# A minibinder on the surface of a DUF3016 protein

The surface that this binder covered on its target, a DUF3016 domain-containing protein, had three parts: an exposed strand with the loop leading into it, a helix bearing charged side chains, and a long, serine-rich loop.

The target sequence was: MKQVLFSLITACVFVGSACAGEAKVSWQELEKFTDIRAANESQQGFQTRIVKEFDLIFADLAKSLPDGYQLEVNVTDLDLAGEVNAANRALRIVKPVSWPRMRFTYTLKNAGNEVLASGKESLKDMGFMSGSRTPSGISSFPYEEKMLHDWFVRQQRAKIFPK

The starting design, a 76-residue minibinder, was: DDDDDDYYYLVVADVYFEGEIYEIRFDVPVSMSEEEIYEYSRRKALRLLSKYLKKPISDIRNIELELRIFRRRIKR

Predicted complex (target, then binder):
Amino acid sequence: MKQVLFSLITACVFVGSACAGEAKVSWQELEKFTDIRAANESQQGFQTRIVKEFDLIFADLAKSLPDGYQLEVNVTDLDLAGEVNAANRALRIVKPVSWPRMRFTYTLKNAGNEVLASGKESLKDMGFMSGSRTPSGISSFPYEEKMLHDWFVRQQRAKIFPK
Amino acid sequence: DDDDDDYYYLVVADVYFEGEIYEIRFDVPVSMSEEEIYEYSRRKALRLLSKYLKKPISDIRNIELELRIFRRRIKR
């Protein structure tokens, strides 16, 4: 008979390891991006918010990666959902034809700094106005956040990223 | 977190009118209640949309608002 299984100590307490990957995001020249136009706020302030909040989106996605993994992203273009109207710049008008788009490259590295995957993405979400989802509340860009979340889940389902 | 002096609310209001969505962004103090934020957002939306559509507010009172409210730290 096996011993009583040091139940007290072997309580299989390895549950709940808070493994967390990281993201490292770099940005190409923002002035060359397709549409990151501010409406009624300063362009510089709006661009600062975009960089900060999209960095947070990628960081949040990377949390599902194993401990020590690093997702490196270089953003090369962003076309925010909607358009800023030249006749009234206080508004961004969101229509089904104004879907979000984003271009970036990425590199996924494991804890040993080995490249596991890399790619060049040109995302768009032509159905962005349909379907319901619970936003995470991480960013003030819910359409783009959903598009990136869906992309990340697709990498996991395709076994390109670990789950 | 009880230190309201260091924070503000970013409000992102989606204004639905006649099948279109108009997105408006603005800051308000964290001292505003949820009800105050909604009332402020509605007044701001009506004013901006009235100007954009060139219609009096009486013609557009049936807008619908969806608010997303984010607590942000004051920089510096």
């Amino acid at each position: 008979m096996k011993q009583v299984l040091f139940s007290l100590i072997t309580a299989c307490v390895f549950v709940g390891s808070a493994c967390a990957g990281e993201a490292k995001v770099s940005w190409q020249e923002l002035e060359k991006f397709t549409d990151i136009r501010a409406a009624n706020e300063s362009q510089q302030g709006f661009q600062t918010r975009i960089v900060k909040e999209f960095d947070l989106i990628f960081a949040d996605l990377a949390k599902s990666l194993p401990d020590g993994y690093q997702l490196e992203v270089n953003v090369t273009d962003l076309d925010l959902a909607g358009e800023v109207n030249a006749a009234n710049r206080a508004l961004r008008i969101v229509k089904p034809v104004s879907w979000p788009r984003m271009r970036f490259t990425y590199t996924l590295k494991n804890a040993g700094n080995e490249v596991l995957a890399s790619g060049k993405e040109s995302l768009k979400d032509m159905g962005f106005m349909s379907g319901s989802r619970t936003p995470s509340g991480i960013s003030s860009f819910p359409y783009e956040e959903k598009m990136l979340h869906d992309w990340f889940v697709r990498q996991q389902r395709a076994k390109i990223f670990p789950k | 977190d009880d230190d309201d002096d260091d924070y503000y609310y970013l409000v992102v209001a989606d204004v639905y009118f006649e099948g279109e969505i108009y997105e408006i962004r603005f800051d308000v103090p964290v001292s505003m209640s949820e009800e105050e934020i909604y009332e402020y957002s509605r007044r701001k939306a009506l004013r901006l949309l009235s100007k954009y559509l060139k219609k009096p507010i009486s013609d557009i009172r049936n807008i619908e608002l969806e608010l997303r409210i984010f607590r942000r730290r004051i920089k510096r």

Every structure and outcome here came from computational prediction, and none was confirmed by experiment. Each mutant was made from the best design so far, the working design, and compared with it.

## Along the target's exposed strand

We began with I24Q, in the binder's second strand, where the isoleucine rested against target L91. When this change went into the binder, predicted affinity fell. The mutant could not be placed reliably on the target, perhaps because a polar amide made a poor partner for leucine.

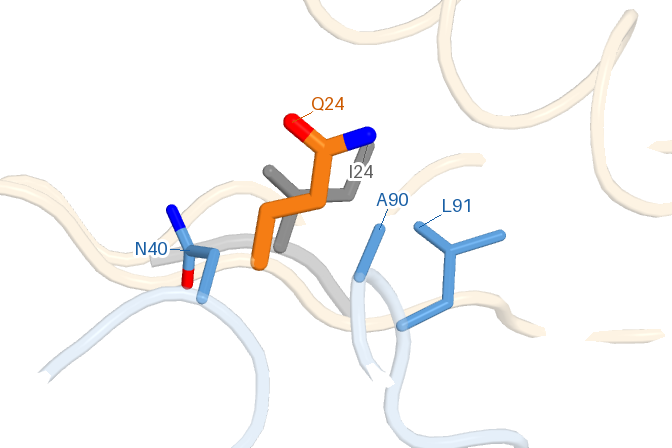
I24Q is shown near target N40, A90 and L91, with the old side chain gray, the new one orange and target residues blue. Throughout, dashed lines are the polar contacts of just the one model drawn; the description keeps to bonds found in a majority of the models.

The next mutant combined E20N and E23R on the same strand. Binder E20 lay against target K95, and E23 shared a backbone hydrogen bond with target R92. The pair seemed unfavorable to predicted binding. No dependable complex emerged, and the blame could not be assigned to either change.

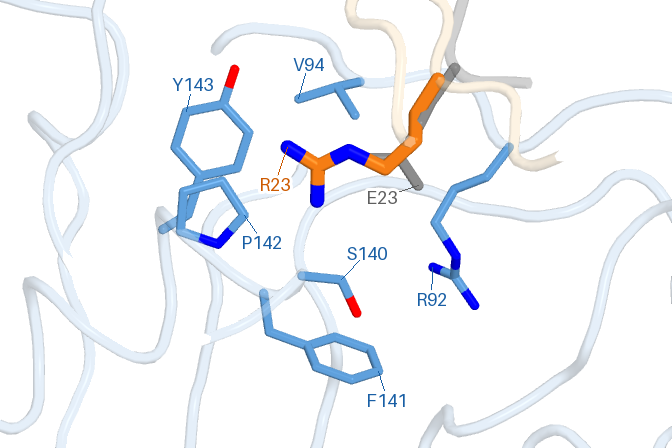
E23R is shown with target R92, V94 and the stretch from S140 to Y143.

## The binder's helix and the loop beyond

D59S altered a binder loop residue that had no lasting contact with the target. Benchmarked against the working design, it ranked about equally for predicted binding. The serine found no partner either, which probably explained the indifference, and the starting design stayed in place.

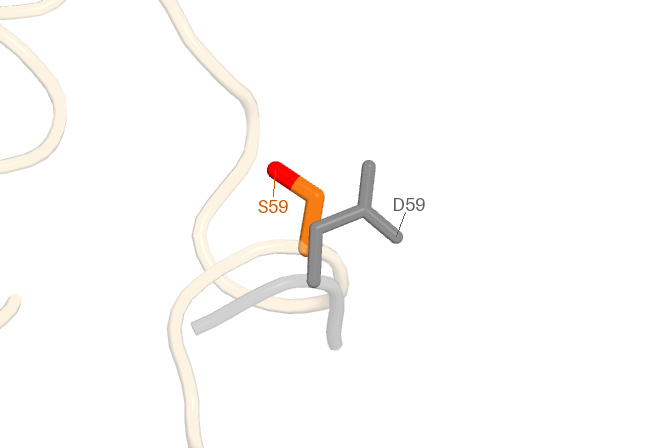
D59S is shown with no target residue near enough to draw.

R42Y and L48A came together in the binder's helix, where R42 had no regular partner and L48 leaned on target A90. For modelled binding, the pair was beneficial, and both changes entered the working design. Y42 stayed out of contact, while A48 only grazed target A90 and L91. Binder K51 and Y52 gained backbone hydrogen bonds to target N88, and K51 settled against target A90, although Y52 gave up its packing with target N85 and N88. The smaller alanine may have let the helix reseat itself, but neither change was tested alone.

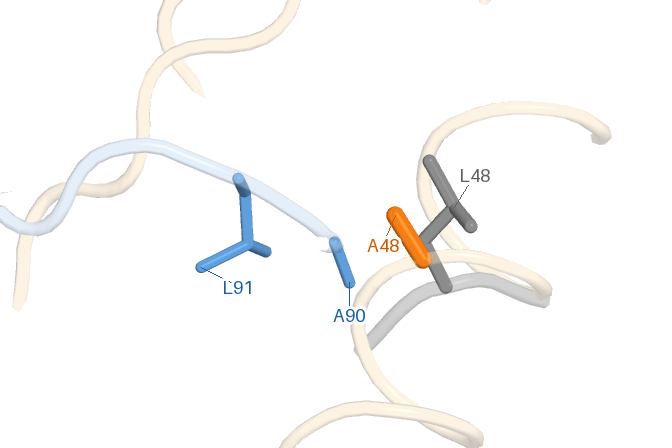
L48A is shown beside target A90 and L91.

K54E reversed the charge of a binder loop residue that brushed target N88. With it in the binder, predicted affinity held, and the change was not kept. The glutamate made no persistent contact, while binder Y52 returned to packing against target N88. The lysine had apparently contributed little.

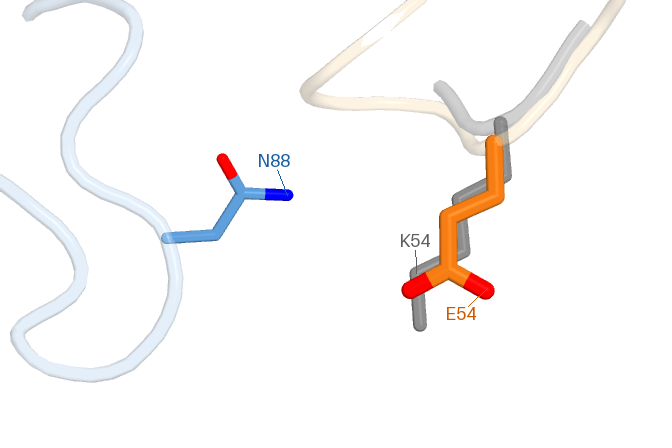
K54E is shown near target N88.

## Across the binder's sheet

D27N and R68Q each removed a charge. Binder D27, in the second strand, formed a salt bridge with target R49. Binder R68, in the third, sat near the like charge of target R133, hydrogen-bonded to the backbone of target T134 and P135, and lay against P135 and P142. Together the changes appeared strongly unfavorable to predicted binding, leaving no trustworthy arrangement of the two chains. Losing the salt bridge, the arginine's reach, or both could have been responsible.

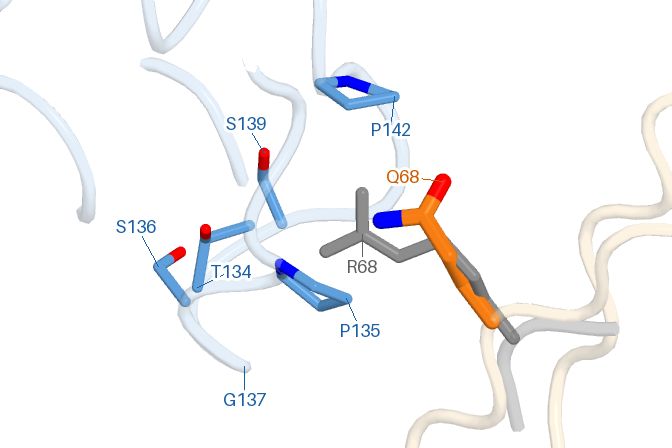
R68Q is shown with target residues T134 to G137, S139 and P142.

Then came V12S with E20R. Binder V12, in the first strand, just reached target S140, and E20 by then only skimmed target K95. Set against the working design, this mutant ranked about level for computed binding and was not adopted. Binder S12, L10 and R25 packed against target S140, and binder E23 against target V94. However, R25 lost its contacts with target E41 and F46, and R20 put a positive charge beside target K95. Gains and losses may have cancelled.

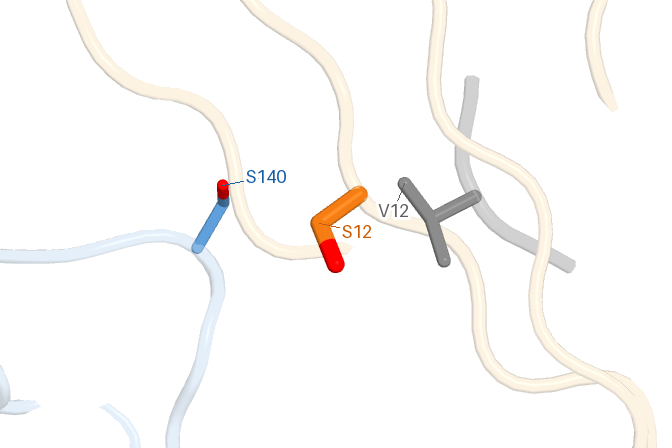
V12S is shown next to target S140.

A48V was paired with F70S. Binder A48 lightly touched target A90 and L91, while F70, in the third strand, covered target S139 and S140. For predicted binding, the combination was severely detrimental, and the binder's placement became uncertain. Serine may have been too small to cover the loop, or valine may have disturbed the helix, where its branched shape is often unwelcome.

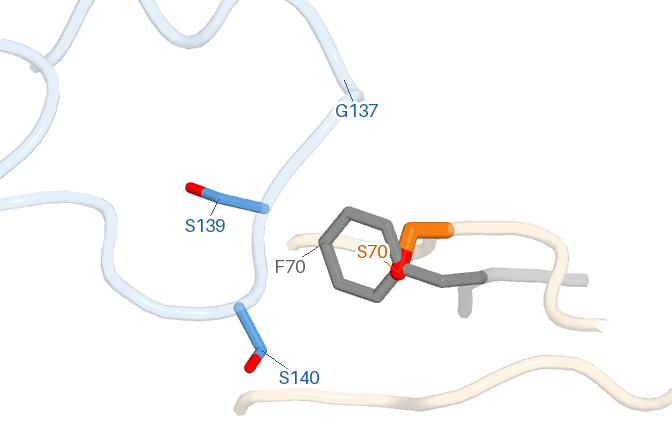
F70S is shown with target G137, S139 and S140.

L10H replaced a leucine in the binder's first strand that rested on R49 of the target's helix. When it went in, predicted affinity rose sharply, and this mutant became the working design. The histidine kept the packing and added a hydrogen bond to R49, while binder R72 gained one to the backbone of target I138. An uncharged histidine can both lie against an arginine and accept a hydrogen bond from it, which plausibly accounted for the gain.

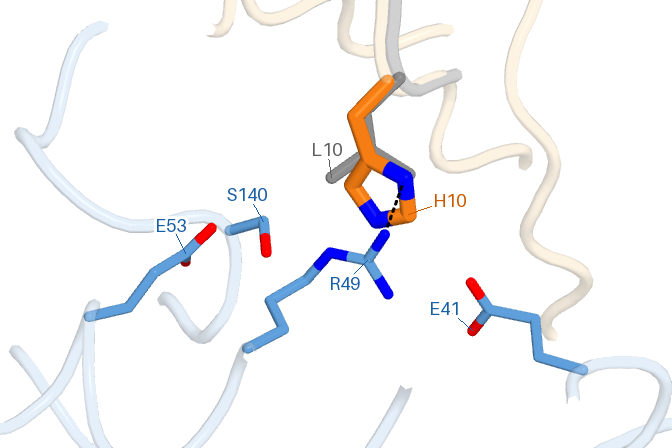
L10H is shown among target E41, R49, E53 and S140.

E23Q neutralized the binder residue whose backbone paired with target R92. It seemed favorable to modelled binding and was carried forward. The backbone bond remained, while farther away binder E66 came to rest on target R133 and binder R68 gained a hydrogen bond to the backbone of target T134. The contacts at position 23 itself did not explain the improvement.

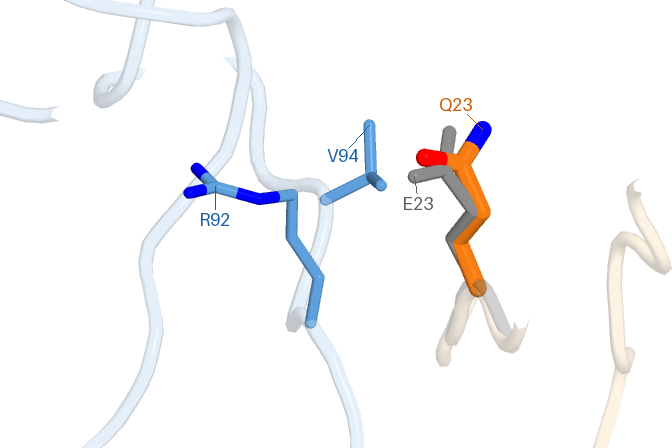
E23Q is shown opposite target R92 and V94.

E20R appeared again, this time with R25K. Binder E20 had only a glancing contact with target K95. R25, on the same strand, lay against target E41, F46 and F141 and hydrogen-bonded to both the backbone and side chain of target S140. Compared with the working design, the mutant ranked far lower for predicted binding, and no reliable complex was obtained. Since E20R had been tolerated alongside V12S, suspicion fell on R25K, which removed arginine's flat, multiply bonding tip, although that change was never isolated.

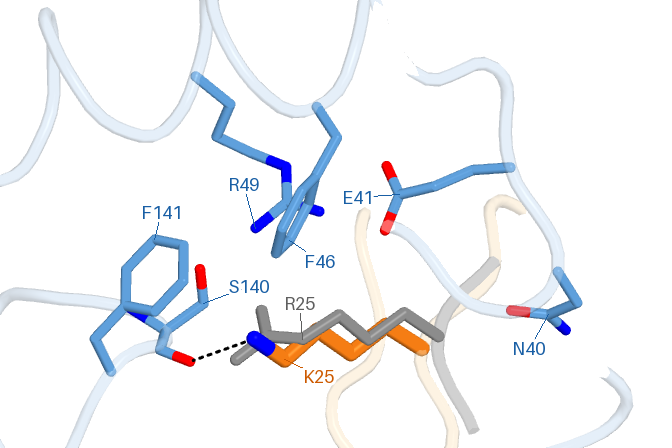
R25K is shown among target N40, E41, F46, R49, S140 and F141.

R73E reversed a charge in the binder's third strand, where the arginine scarcely reached target K52. For computed binding it was neutral, and it was left behind. The glutamate formed no stable contact, suggesting that this position lay outside the useful interface.

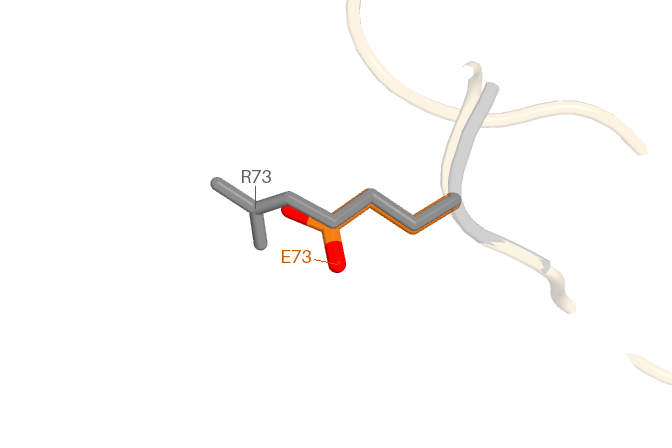
R73E is shown with no target residue within drawing distance.

H10Q exchanged the binder histidine that packed against target R49 and hydrogen-bonded to it. With glutamine there, predicted affinity fell steeply. Q10 still touched R49 but bonded to target S140 instead, and binder R25 lost both its bond to the S140 side chain and its contact with target E41. Polarity alone was apparently not enough, and the choice of bonding partner seemed to matter.

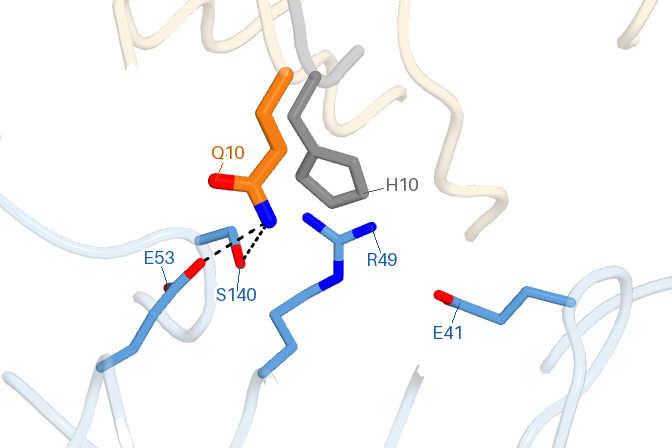
H10Q is shown with target E41, R49, E53 and S140.

## Around the target's helix and the loop before its strand

K51V and R72K spanned the interface. Binder K51 rested on target A90 and made a backbone hydrogen bond to target N88, while binder R72 formed a salt bridge with target E53 and bonded to the backbone of target I138. The pair looked highly unfavorable to predicted binding. V51 preserved both contacts, and K72 kept the salt bridge but lost the bond to I138. Binder R68 also lost its bond to target T134. This hinted that position 72 needed more than a charge, though the valine could not be cleared.

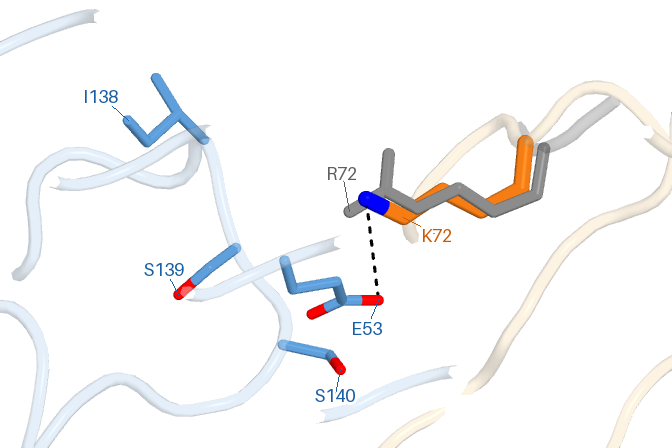
R72K is shown with target E53, I138, S139 and S140.

I24Q was then made in the updated working design, where the binder's isoleucine still met target L91. Against that design, it ranked far lower for modelled binding. Q24 continued to touch L91, but the binder's helix lost several contacts: L49 with target L91, K51 with target A90, and Y52's backbone bond to target N88. Y52 did gain a contact with target N85. The isoleucine probably supported a nonpolar cluster around L91, which would also fit the earlier result.

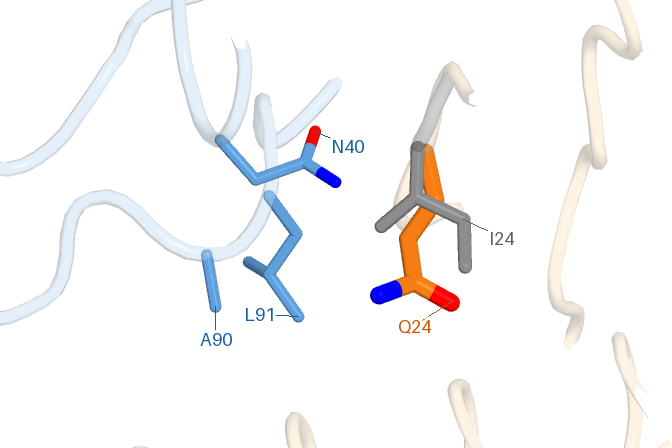
I24Q is shown beside target N40, A90 and L91.

H10Y put a larger ring in place of the binder histidine that lay against and bonded to target R49. For predicted binding it was detrimental, and the histidine stayed. Y10 hydrogen-bonded to target E41 and R49 and packed against both, as well as target S140. Yet binder R72 came near the like charge of R49, and binder L49, E66 and R68 lost contacts with target L91, R133 and T134, respectively. Keeping the R49 bond may have made tyrosine less costly than glutamine, while its bulk perhaps displaced the rest of the interface.

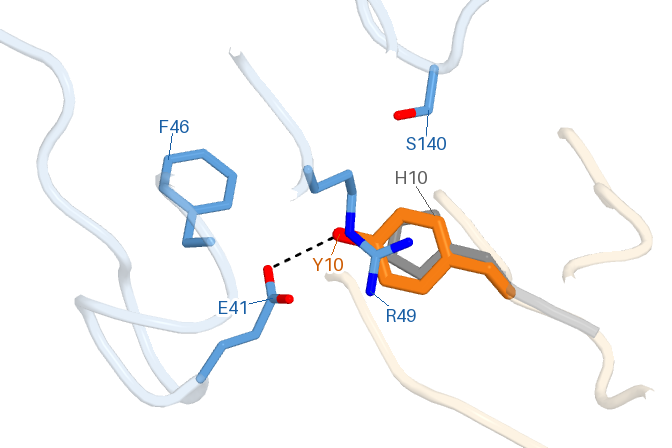
H10Y is shown among target E41, F46, R49 and S140.

## The interface as a whole

The best design carried L10H, E23Q, R42Y and L48A. It ranked far above the start for predicted binding, and its interface was modelled with confidence.

Its sequence was: DDDDDDYYYHVVADVYFEGEIYQIRFDVPVSMSEEEIYEYSYRKALRALSKYLKKPISDIRNIELELRIFRRRIKR

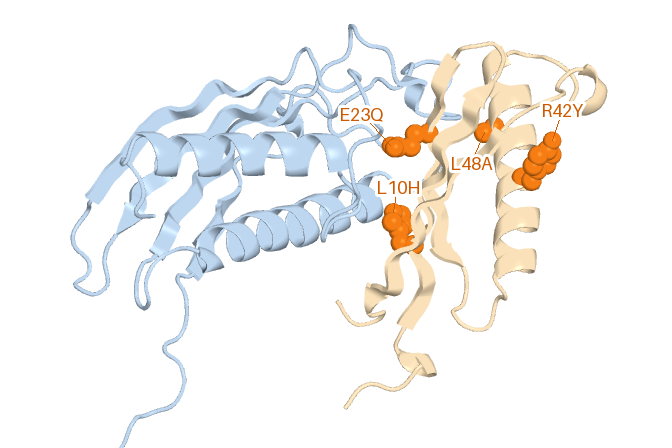
The final complex is shown with the target pale blue, the binder pale orange and the side chains that differ from the start as orange spheres.

The predictions favored a binder strand that paired its backbone with target V94 and R92 through positions 21 and 23, with glutamine preferred to glutamate at 23. Around target L91, they favored nonpolar or aromatic side chains at binder positions 22, 24, 49 and 52. Alanine at 48, introduced with tyrosine at 42, accompanied backbone bonds from the binder's helix to target N88.

Against the target's helix and serine-rich loop, the clearest preference was for histidine at binder position 10, a compact ring bonded to target R49. The best model also kept an acid at 27, an aromatic ring at 70, and arginines at 25, 68 and 72 that reached the target's backbone, although these were only changed in double mutants.

The predictions argued against glutamine at binder positions 10 or 24, tyrosine at 10 and, more tentatively, treating lysine as a substitute for an interface arginine. Altering charges at the binder's peripheral positions 54, 59 and 73 made little predicted difference.